# Interface variants of a minibinder against a bacterial DUF4258 protein

The target was a bacterial DUF4258 domain-containing protein.

Target sequence: MVARKPLTFTKHARDAVLERTLDLDWIEKTVWEPAWSHPDPTWPGVERRFRAIPEFGGRILRVACLENADEVRILTVFFDRDARAPT

Starting minibinder sequence: SFEKPFKKAFKQLNSYYNTVKNSGSKAEREKAARLFGNAADDIMGHYDLTMEEAPGDPKAEEIRKEKVAGDFKKLLKKKIVEVKAEVKKKQ

The predicted pose of the binder on its target:
Amino acid sequence: MVARKPLTFTKHARDAVLERTLDLDWIEKTVWEPAWSHPDPTWPGVERRFRAIPEFGGRILRVACLENADEVRILTVFFDRDARAPT
Amino acid sequence: SFEKPFKKAFKQLNSYYNTVKNSGSKAEREKAARLFGNAADDIMGHYDLTMEEAPGDPKAEEIRKEKVAGDFKKLLKKKIVEVKAEVKKKQ
Repeated sequence: MVARKPLTFTKHARDAVLERTLDLDWIEKTVWEPAWSHPDPTWPGVERRFRAIPEFGGRILRVACLENADEVRILTVFFDRDARAPT
Repeated sequence: SFEKPFKKAFKQLNSYYNTVKNSGSKAEREKAARLFGNAADDIMGHYDLTMEEAPGDPKAEEIRKEKVAGDFKKLLKKKIVEVKAEVKKKQ
């Protein structure tokens, strides 16, 4: 059984977690159990992963990340009021 | 080069800014302001990825020299504040 890769954060992502008071458990669930995801339309290799967070009124958390063999690198994270699940 | 993704991102950012300034629809201005903030946040995250993970990389060096000298993130954060204020003025 392969253990899950570590999450690592850019300086901006660390600042965002603190400034926005984001729970790391919300981020981990969004990274590993997204409700949906898609490639970032602008940044090659970057993926957007989304999950509704029940503890925060069901608001949708968006995680921008770059995954490789060794880690998932978190670039930013915020609640996206305009996110829509694909149909 | 680094120019293509950043140029595309800034073009979208400018489009949202223009909507905030010029649309007669309050709902459209409010949505554009949110999308501006999201796009600016993505740019700041990608800026850090480029600068933190590729020191000495020609792409990272090119970005530092051409687009990001000085207080790039501070200027972008200042613009976010201006966008939010613009929306509130028209309420």

All structures and binding effects described here were computed, not measured.

## The Trp43 loop and the neighbouring strands

Design 1 carried Phe6→Lys in binder helix 1, where the phenylalanine had rested against target Trp43. The swap was predicted to be neutral, and the starting sequence remained the reference, the best design so far and the basis for further swaps. Lys6 only grazed Trp43, which suggested that the aromatic contact contributed little in this background.

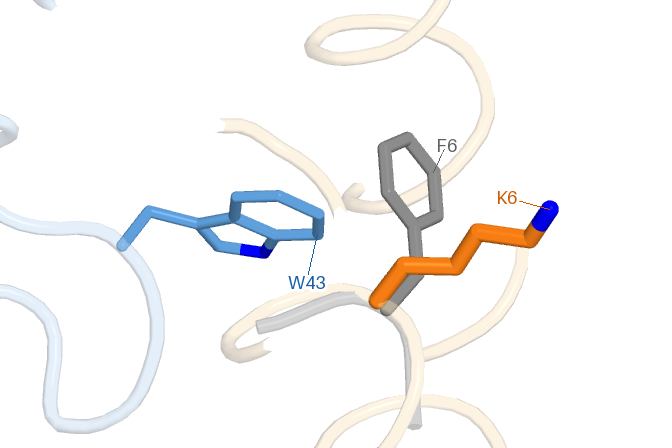
Phe6→Lys beside target Trp43, with the old side chain in gray, the new one in orange and the target residue in blue. Throughout, dashed lines are the polar contacts of just the one model drawn; some don't hold up in repeat predictions, and the text doesn't count them.

Design 2 combined His46→Phe + Asp48→Thr in binder helix 2. His46 had lain against target Trp43, while Asp48 had touched target Thr10 and His12 and hydrogen-bonded to the His12 backbone. Predicted binding was essentially unchanged, and neither swap was kept. Phe46 still met Trp43, whereas Thr48 retained only Thr10. A hydrogen bond to target Thr76 passed from binder Asp41 to Asp42, so small rearrangements may have absorbed the loss.

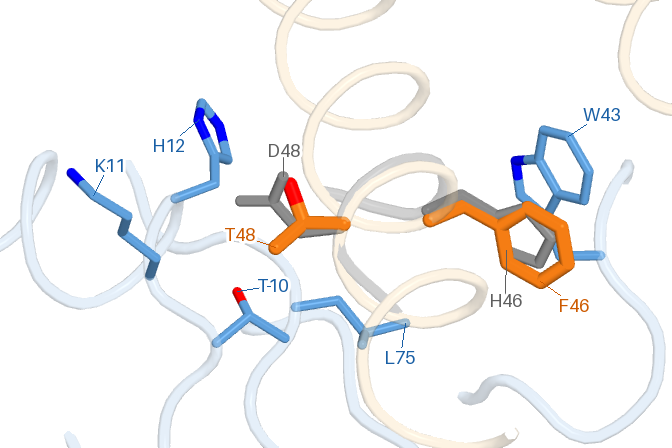
His46→Phe + Asp48→Thr with target Thr10, Lys11, His12, Trp43 and Leu75.

In design 3, Gly45→Glu + Leu49→Phe replaced a glycine lying just within reach of target Thr10, His12 and Leu75, and a leucine packed against Leu75. This was a far poorer predicted binder and was set aside. It could not be placed on the target with confidence. A charged side chain may not have fitted the small space at position 45, although the two swaps were not separated.

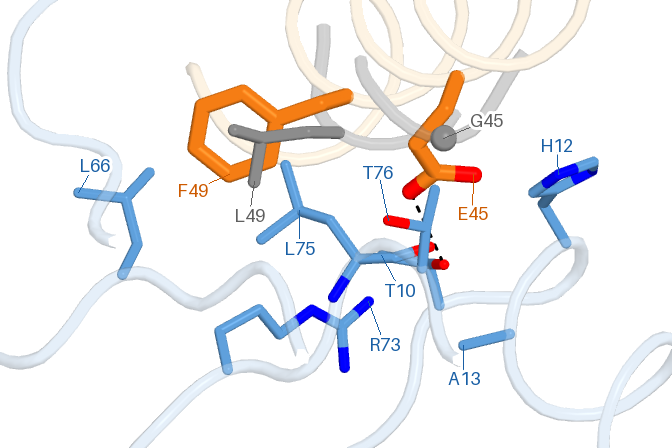
Gly45→Glu + Leu49→Phe among target residues including Thr10, His12, Leu66, Arg73 and Leu75.

Design 4 introduced Pro5→Asn + Leu35→Lys + His46→Ile. Binder Pro5 and His46 had both contacted target Trp43, and Leu35 had contacted target Asp82. The combination was predicted to be neutral, leaving the reference in place. Asn5 touched target Thr42 and Trp43 and hydrogen-bonded to the Thr42 backbone, Ile46 stayed on Trp43, and Lys35 scarcely reached Asp82. Binder Lys8, Ala9 and Asp41 each lost some packing, perhaps cancelling the gain at position 5.

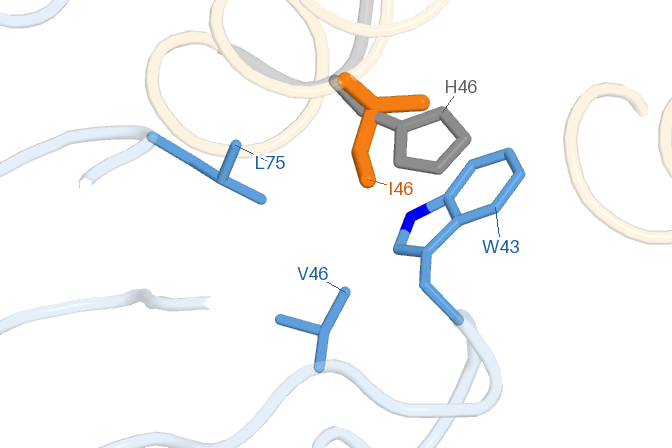
His46→Ile with target Trp43, Val46 and Leu75.

Design 5, Pro5→Lys + Ala9→Ile + His46→Arg, altered residues that had all packed against target Trp43. It was neither a better nor a poorer predicted binder and was not adopted. Each new side chain maintained the Trp43 contact, and Lys5 and Ile9 also reached target Thr42, while binder Lys8 lost its hold on target Pro41 and Thr42. The tryptophan appeared to accept varied neighbours, including the aliphatic stems of charged residues.

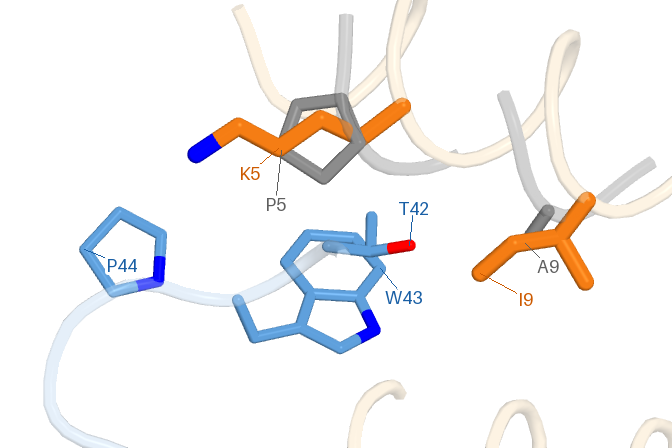
Pro5→Lys + Ala9→Ile next to target Thr42, Trp43 and Pro44.

## The interface rim and the supporting helices

Design 6 made the swaps Gln12→Phe + Tyr17→Gln at helix 1 positions that had no persistent contact with the target. The pair was predicted to boost binding, and this design became the reference. Phe12 brushed target Thr42, and Gln17 remained out of contact. So light a touch did not explain the gain, and neither swap could be credited alone.

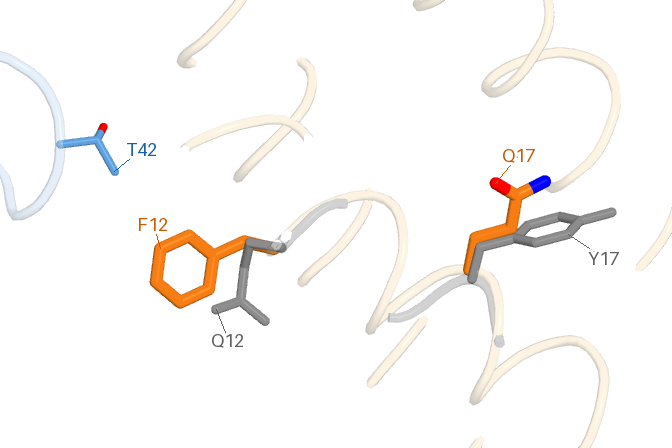
Gln12→Phe + Tyr17→Gln with target Thr42.

Design 7 comprised Lys8→Leu + Arg34→Lys + Asn38→Leu. Lys8 had hydrogen-bonded to the backbone of target Pro41 and leaned on the adjacent Thr42. Arg34 had formed a salt bridge with target Asp82 while lying against the like-charged target Arg81, and Asn38 had packed against target Phe78. The set was predicted to be strongly deleterious and was discarded. No reliable bound arrangement emerged. Disturbing polar contacts on both helices was a plausible cause, but the individual effects were unresolved.

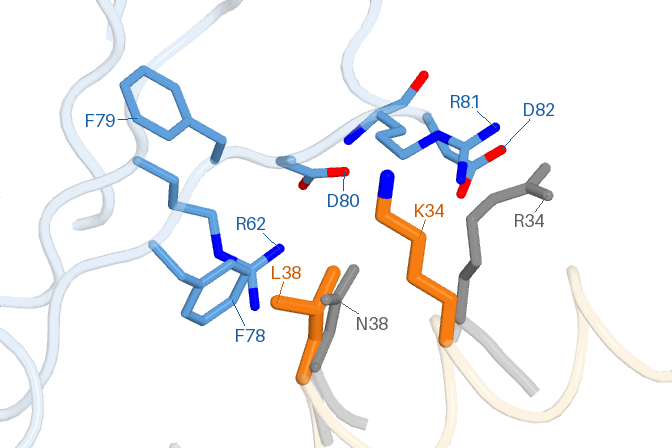
Arg34→Lys + Asn38→Leu, laid onto the earlier design's pose, with target Arg62 and Phe78 through Asp82.

Design 8 reversed a charge in binder helix 3 with Lys77→Asp, at a residue with no lasting target contact. The swap was predicted to diminish binding, so design 6 stayed the reference. Asp77 did not engage the target either, yet binder Asp48 lost its packing on target His12, and binder Glu52 lost its contacts with target Thr10 and Lys11. The effect was presumably indirect, by a route the contacts did not reveal.

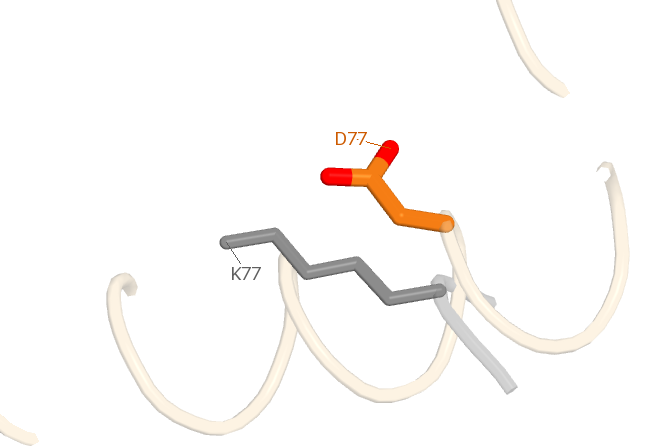
Lys77→Asp, with no target residue near enough to be drawn.

Design 9 brought together Leu49→Phe + Asp57→Leu + Lys77→Asp. In the reference, Leu49 had packed against target Arg73 and Leu75, whereas binder Asp57, in a loop, and Lys77 had no regular target partners. The result was a better predicted binder, and all three swaps were carried forward. Phe49 kept the leucine's partners and extended to target Leu66, binder Ala9 gained target Thr42, and positions 57 and 77 stayed off the interface. Fuller coverage of the hydrophobic strand surface by the ring was a reasonable explanation, though Leu57 could also have contributed. Asp77 had been unfavourable alone and may simply have been carried along. The result also pointed to Glu45 as the likelier problem in design 3.

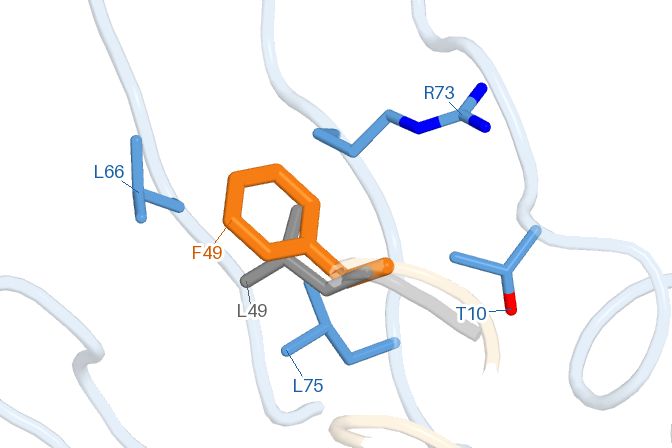
Leu49→Phe with target Thr10, Leu66, Arg73 and Leu75.

Design 10 added Phe2→Val near the binder's N terminus, where the phenylalanine had made no sustained target contact. This swap was predicted to be beneficial and gave the new reference. Val2 likewise stayed clear of the target, while binder Asp41 gained packing on target Thr76 and binder Ala9 lost it on target Thr42. The smaller side chain may have changed how the helices settled, but no direct contact accounted for the improvement.

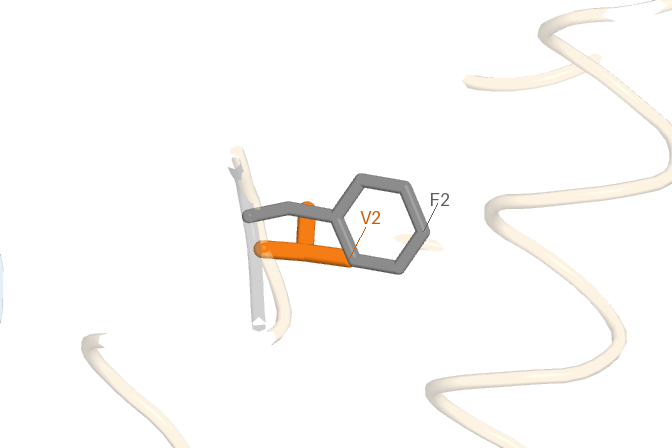
Phe2→Val, with no target residue within drawing range.

## The Thr10–His12 segment, Arg73 and the flanking loops

Design 11 paired Phe6→Met + Glu52→Tyr. Phe6 had contacted target Trp43. Glu52 had packed against target Thr10, hydrogen-bonded to the backbone of target Lys11 and formed a salt bridge with target Arg73. Together the swaps were predicted to diminish binding sharply, and they were not retained. Met6 still touched Trp43, although binder Ala9 no longer did, and Tyr52 found no stable partner. Because position 6 had earlier tolerated lysine, suspicion fell mainly on the loss of the glutamate.

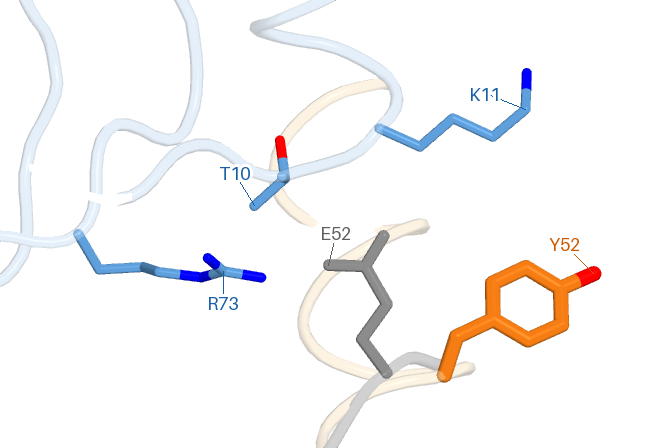
Glu52→Tyr with target Thr10, Lys11 and Arg73.

In design 12, Met44→Lys changed a helix 2 residue that had lain against target His12. The swap was predicted to be neutral, and design 10 remained the reference. Lys44 made the same contact, probably because its long aliphatic stem could stand in for methionine.

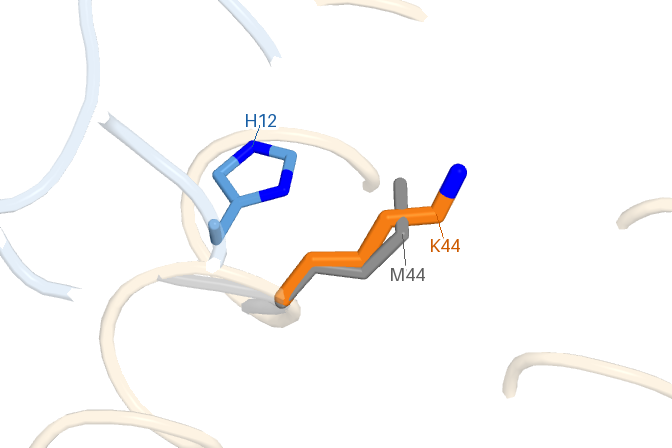
Met44→Lys beside target His12.

Design 13 contained Ala9→Gly + Lys31→His + Glu52→Ala. Ala9 had touched target Trp43, Lys31 had touched target Asp82, and Glu52 had engaged target Thr10, Lys11 and Arg73. A much poorer predicted binder resulted, and the reference stood. His31 hydrogen-bonded to Asp82, but Gly9 only skimmed target Thr42 and Ala52 hardly reached Arg73. Binder Asp41 also disengaged from target Thr76, and binder His46 lost a hydrogen bond to Trp43. Removal of the carboxylate at 52 probably contributed, and glycine may additionally have loosened helix 1.

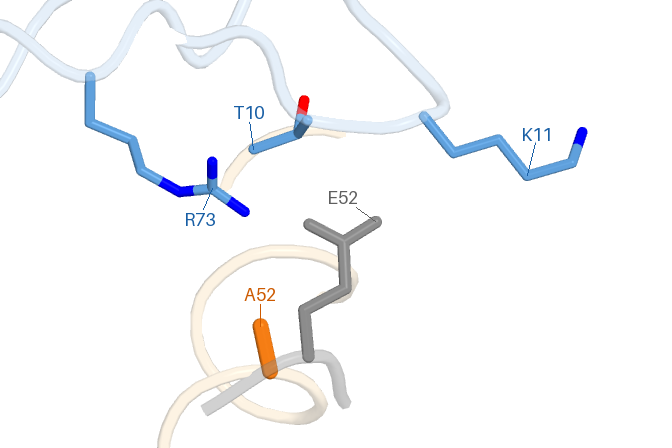
Glu52→Ala with target Thr10, Lys11 and Arg73.

Design 14 applied Ala9→Leu + Met44→Lys to residues that had packed against target Trp43 and His12, respectively. The pair was predicted to be highly deleterious and was dropped. Both contacts persisted, and binder Leu9 and Phe12 now pressed on target Thr42. However, binder Asp41 lost its packing on target Thr76, and binder His46 lost its hydrogen bond to Trp43. Since Lys44 alone had been neutral, Leu9 was the likely cause, perhaps by wedging the binder out of position. Isoleucine had been tolerated here in design 5, before Phe12 and the other retained swaps arrived, so any size limit seemed to depend on shape or surroundings.

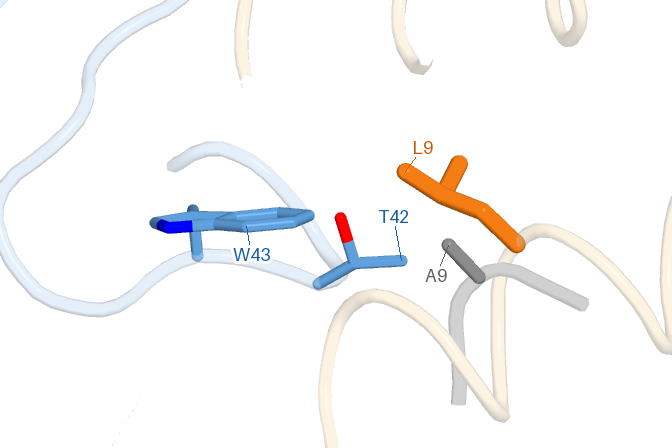
Ala9→Leu beside target Thr42 and Trp43.

## Along binder helix 2

Design 15 consisted of Lys8→Ile + Asn38→Asp + Ile43→Pro. Lys8 had held target Pro41 and Thr42, Asn38 had rested on target Phe78, and binder Ile43 had made only glancing contact with target Trp43. The combination was predicted to diminish binding greatly and was not pursued. Its placement on the target was too uncertain for contacts to be assigned. Proline probably distorted helix 2, although a new charge beside Phe78 or the loss of the lysine's hydrogen bond could also have mattered.

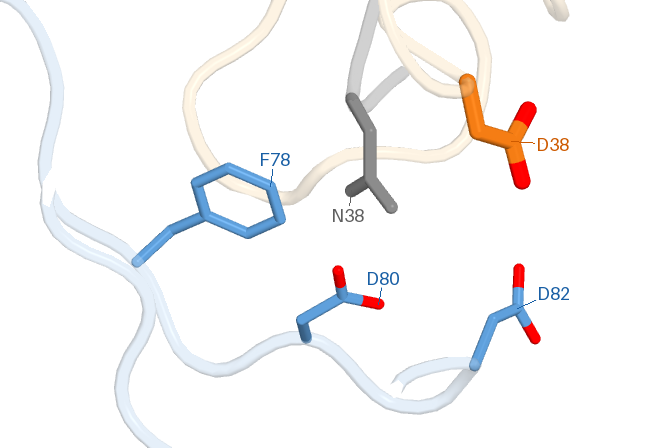
Asn38→Asp with target Phe78, Asp80 and Asp82.

Design 16 carried Phe49→Ala + Glu52→Gln. Phe49 had covered target Leu66, Arg73 and Leu75, one helical turn from the contacts of Glu52 with target Thr10, Lys11 and Arg73. It was a poorer predicted binder, and the reference was unchanged. Both new residues made only marginal contacts. Binder Glu53 formed a salt bridge with Arg73, which apparently did not make up for the missing ring and the original carboxylate.

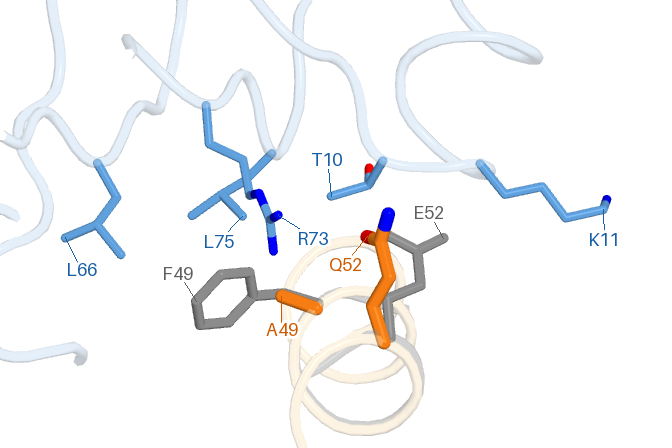
Phe49→Ala + Glu52→Gln with target Thr10, Lys11, Leu66, Arg73 and Leu75.

Design 17 made Glu52→Tyr alone, replacing the glutamate that had linked target Thr10, Lys11 and Arg73. The swap was predicted to be deleterious and was not kept. Tyr52 lay against Arg73 but supplied neither the salt bridge nor the backbone hydrogen bond, supporting a preference for an acidic side chain here. The larger penalty in design 11 suggested that Met6 had added a cost in that combination.

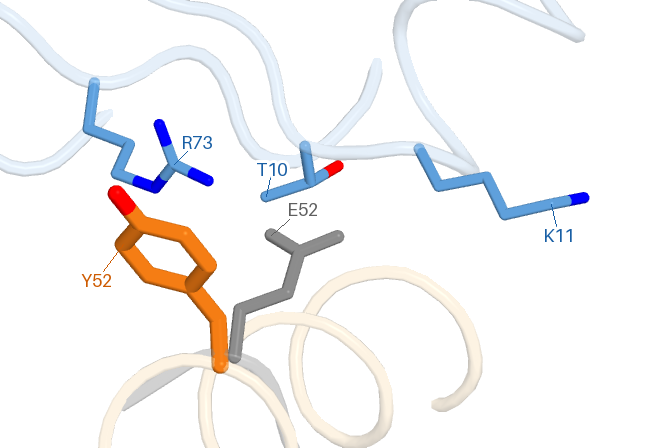
The single swap Glu52→Tyr with target Thr10, Lys11 and Arg73.

Design 18 combined Pro5→Ile + Asp41→Ser + Asp48→Glu. Pro5 had touched target Trp43, and Asp48 had packed against target His12 and hydrogen-bonded to its backbone. Asp41 had hydrogen-bonded to target His12 and Thr76, packed against these and target Phe78, and formed a salt bridge with target Arg20. The swaps were predicted to diminish binding and were not adopted. Ile5 spread across target Thr42, Trp43 and Pro44, and Ser41 kept His12 and Phe78 but lost Arg20 and Thr76, the latter taken up by binder Asp42. Glu48 bonded to the backbones of target Lys11 and His12, while binder Glu52 lost target Thr10 and Lys11. The missing salt bridge, or displacement of Glu52 by the longer Glu48, may have outweighed the added packing.

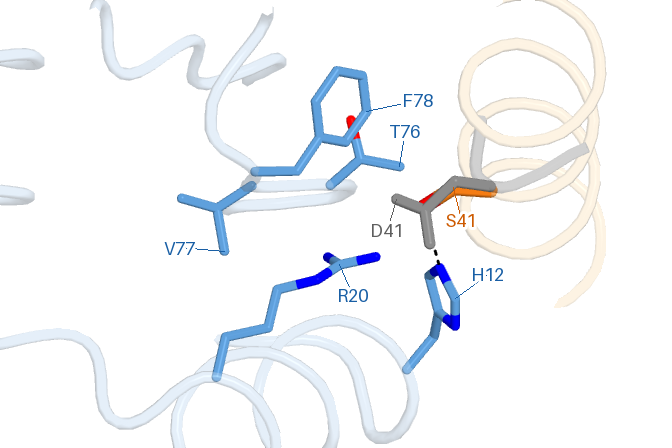
Asp41→Ser with target His12, Arg20, Thr76, Val77 and Phe78.

## The interface as a whole

Design 10 was the best overall and a far better predicted binder than the start. It carried Phe2→Val + Gln12→Phe + Tyr17→Gln + Leu49→Phe + Asp57→Leu + Lys77→Asp, and its interface was modelled with confidence.

Final minibinder sequence: SVEKPFKKAFKFLNSYQNTVKNSGSKAEREKAARLFGNAADDIMGHYDFTMEEAPGLPKAEEIRKEKVAGDFKKLLDKKIVEVKAEVKKKQ

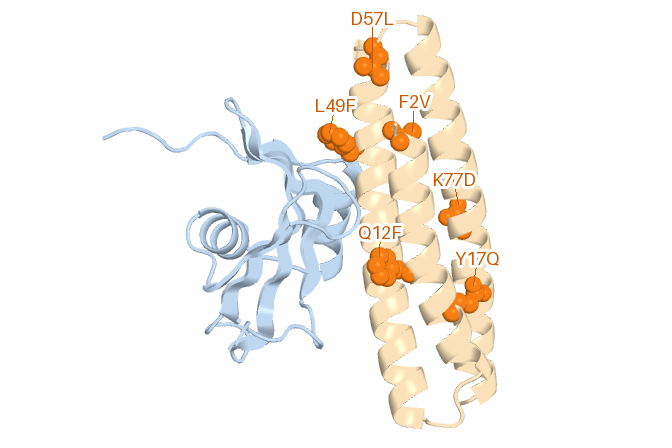
The final complex, with the target in pale blue, the binder in pale orange and side chains that differ from the start as orange spheres.

The predictions favoured a binder whose helix 2 presented acidic side chains to the target's arginines: Glu52 to Arg73, Asp41 to Arg20, and Asp42 to Arg48 and Arg62. Glu52, which also bonded to the target Lys11 backbone, had the clearest support, since every design that replaced it was a poorer predicted binder. Asp41 was changed only alongside other residues, and Asp42 was never varied. Beside these charges, the preferred designs had a large hydrophobic ring at binder position 49 over target Leu66 and Leu75, and retained glycine at 45.

At the edges, the predictions favoured keeping binder Ala9 small against target Trp43. More tentatively, they favoured binder Lys8, Arg34 and Asn38 facing target Pro41, Asp82 and Phe78, respectively. Binder positions 5, 35, 44 and 46 accepted other side chains in neutral designs, and residues outside the interface, such as position 2, also influenced predicted binding. The changes to avoid were loss of the acid at 52 and, on the evidence of combined swaps, loss of the acid at 41 or the ring at 49, leucine at 9, a bulky charged residue at 45 and proline within helix 2.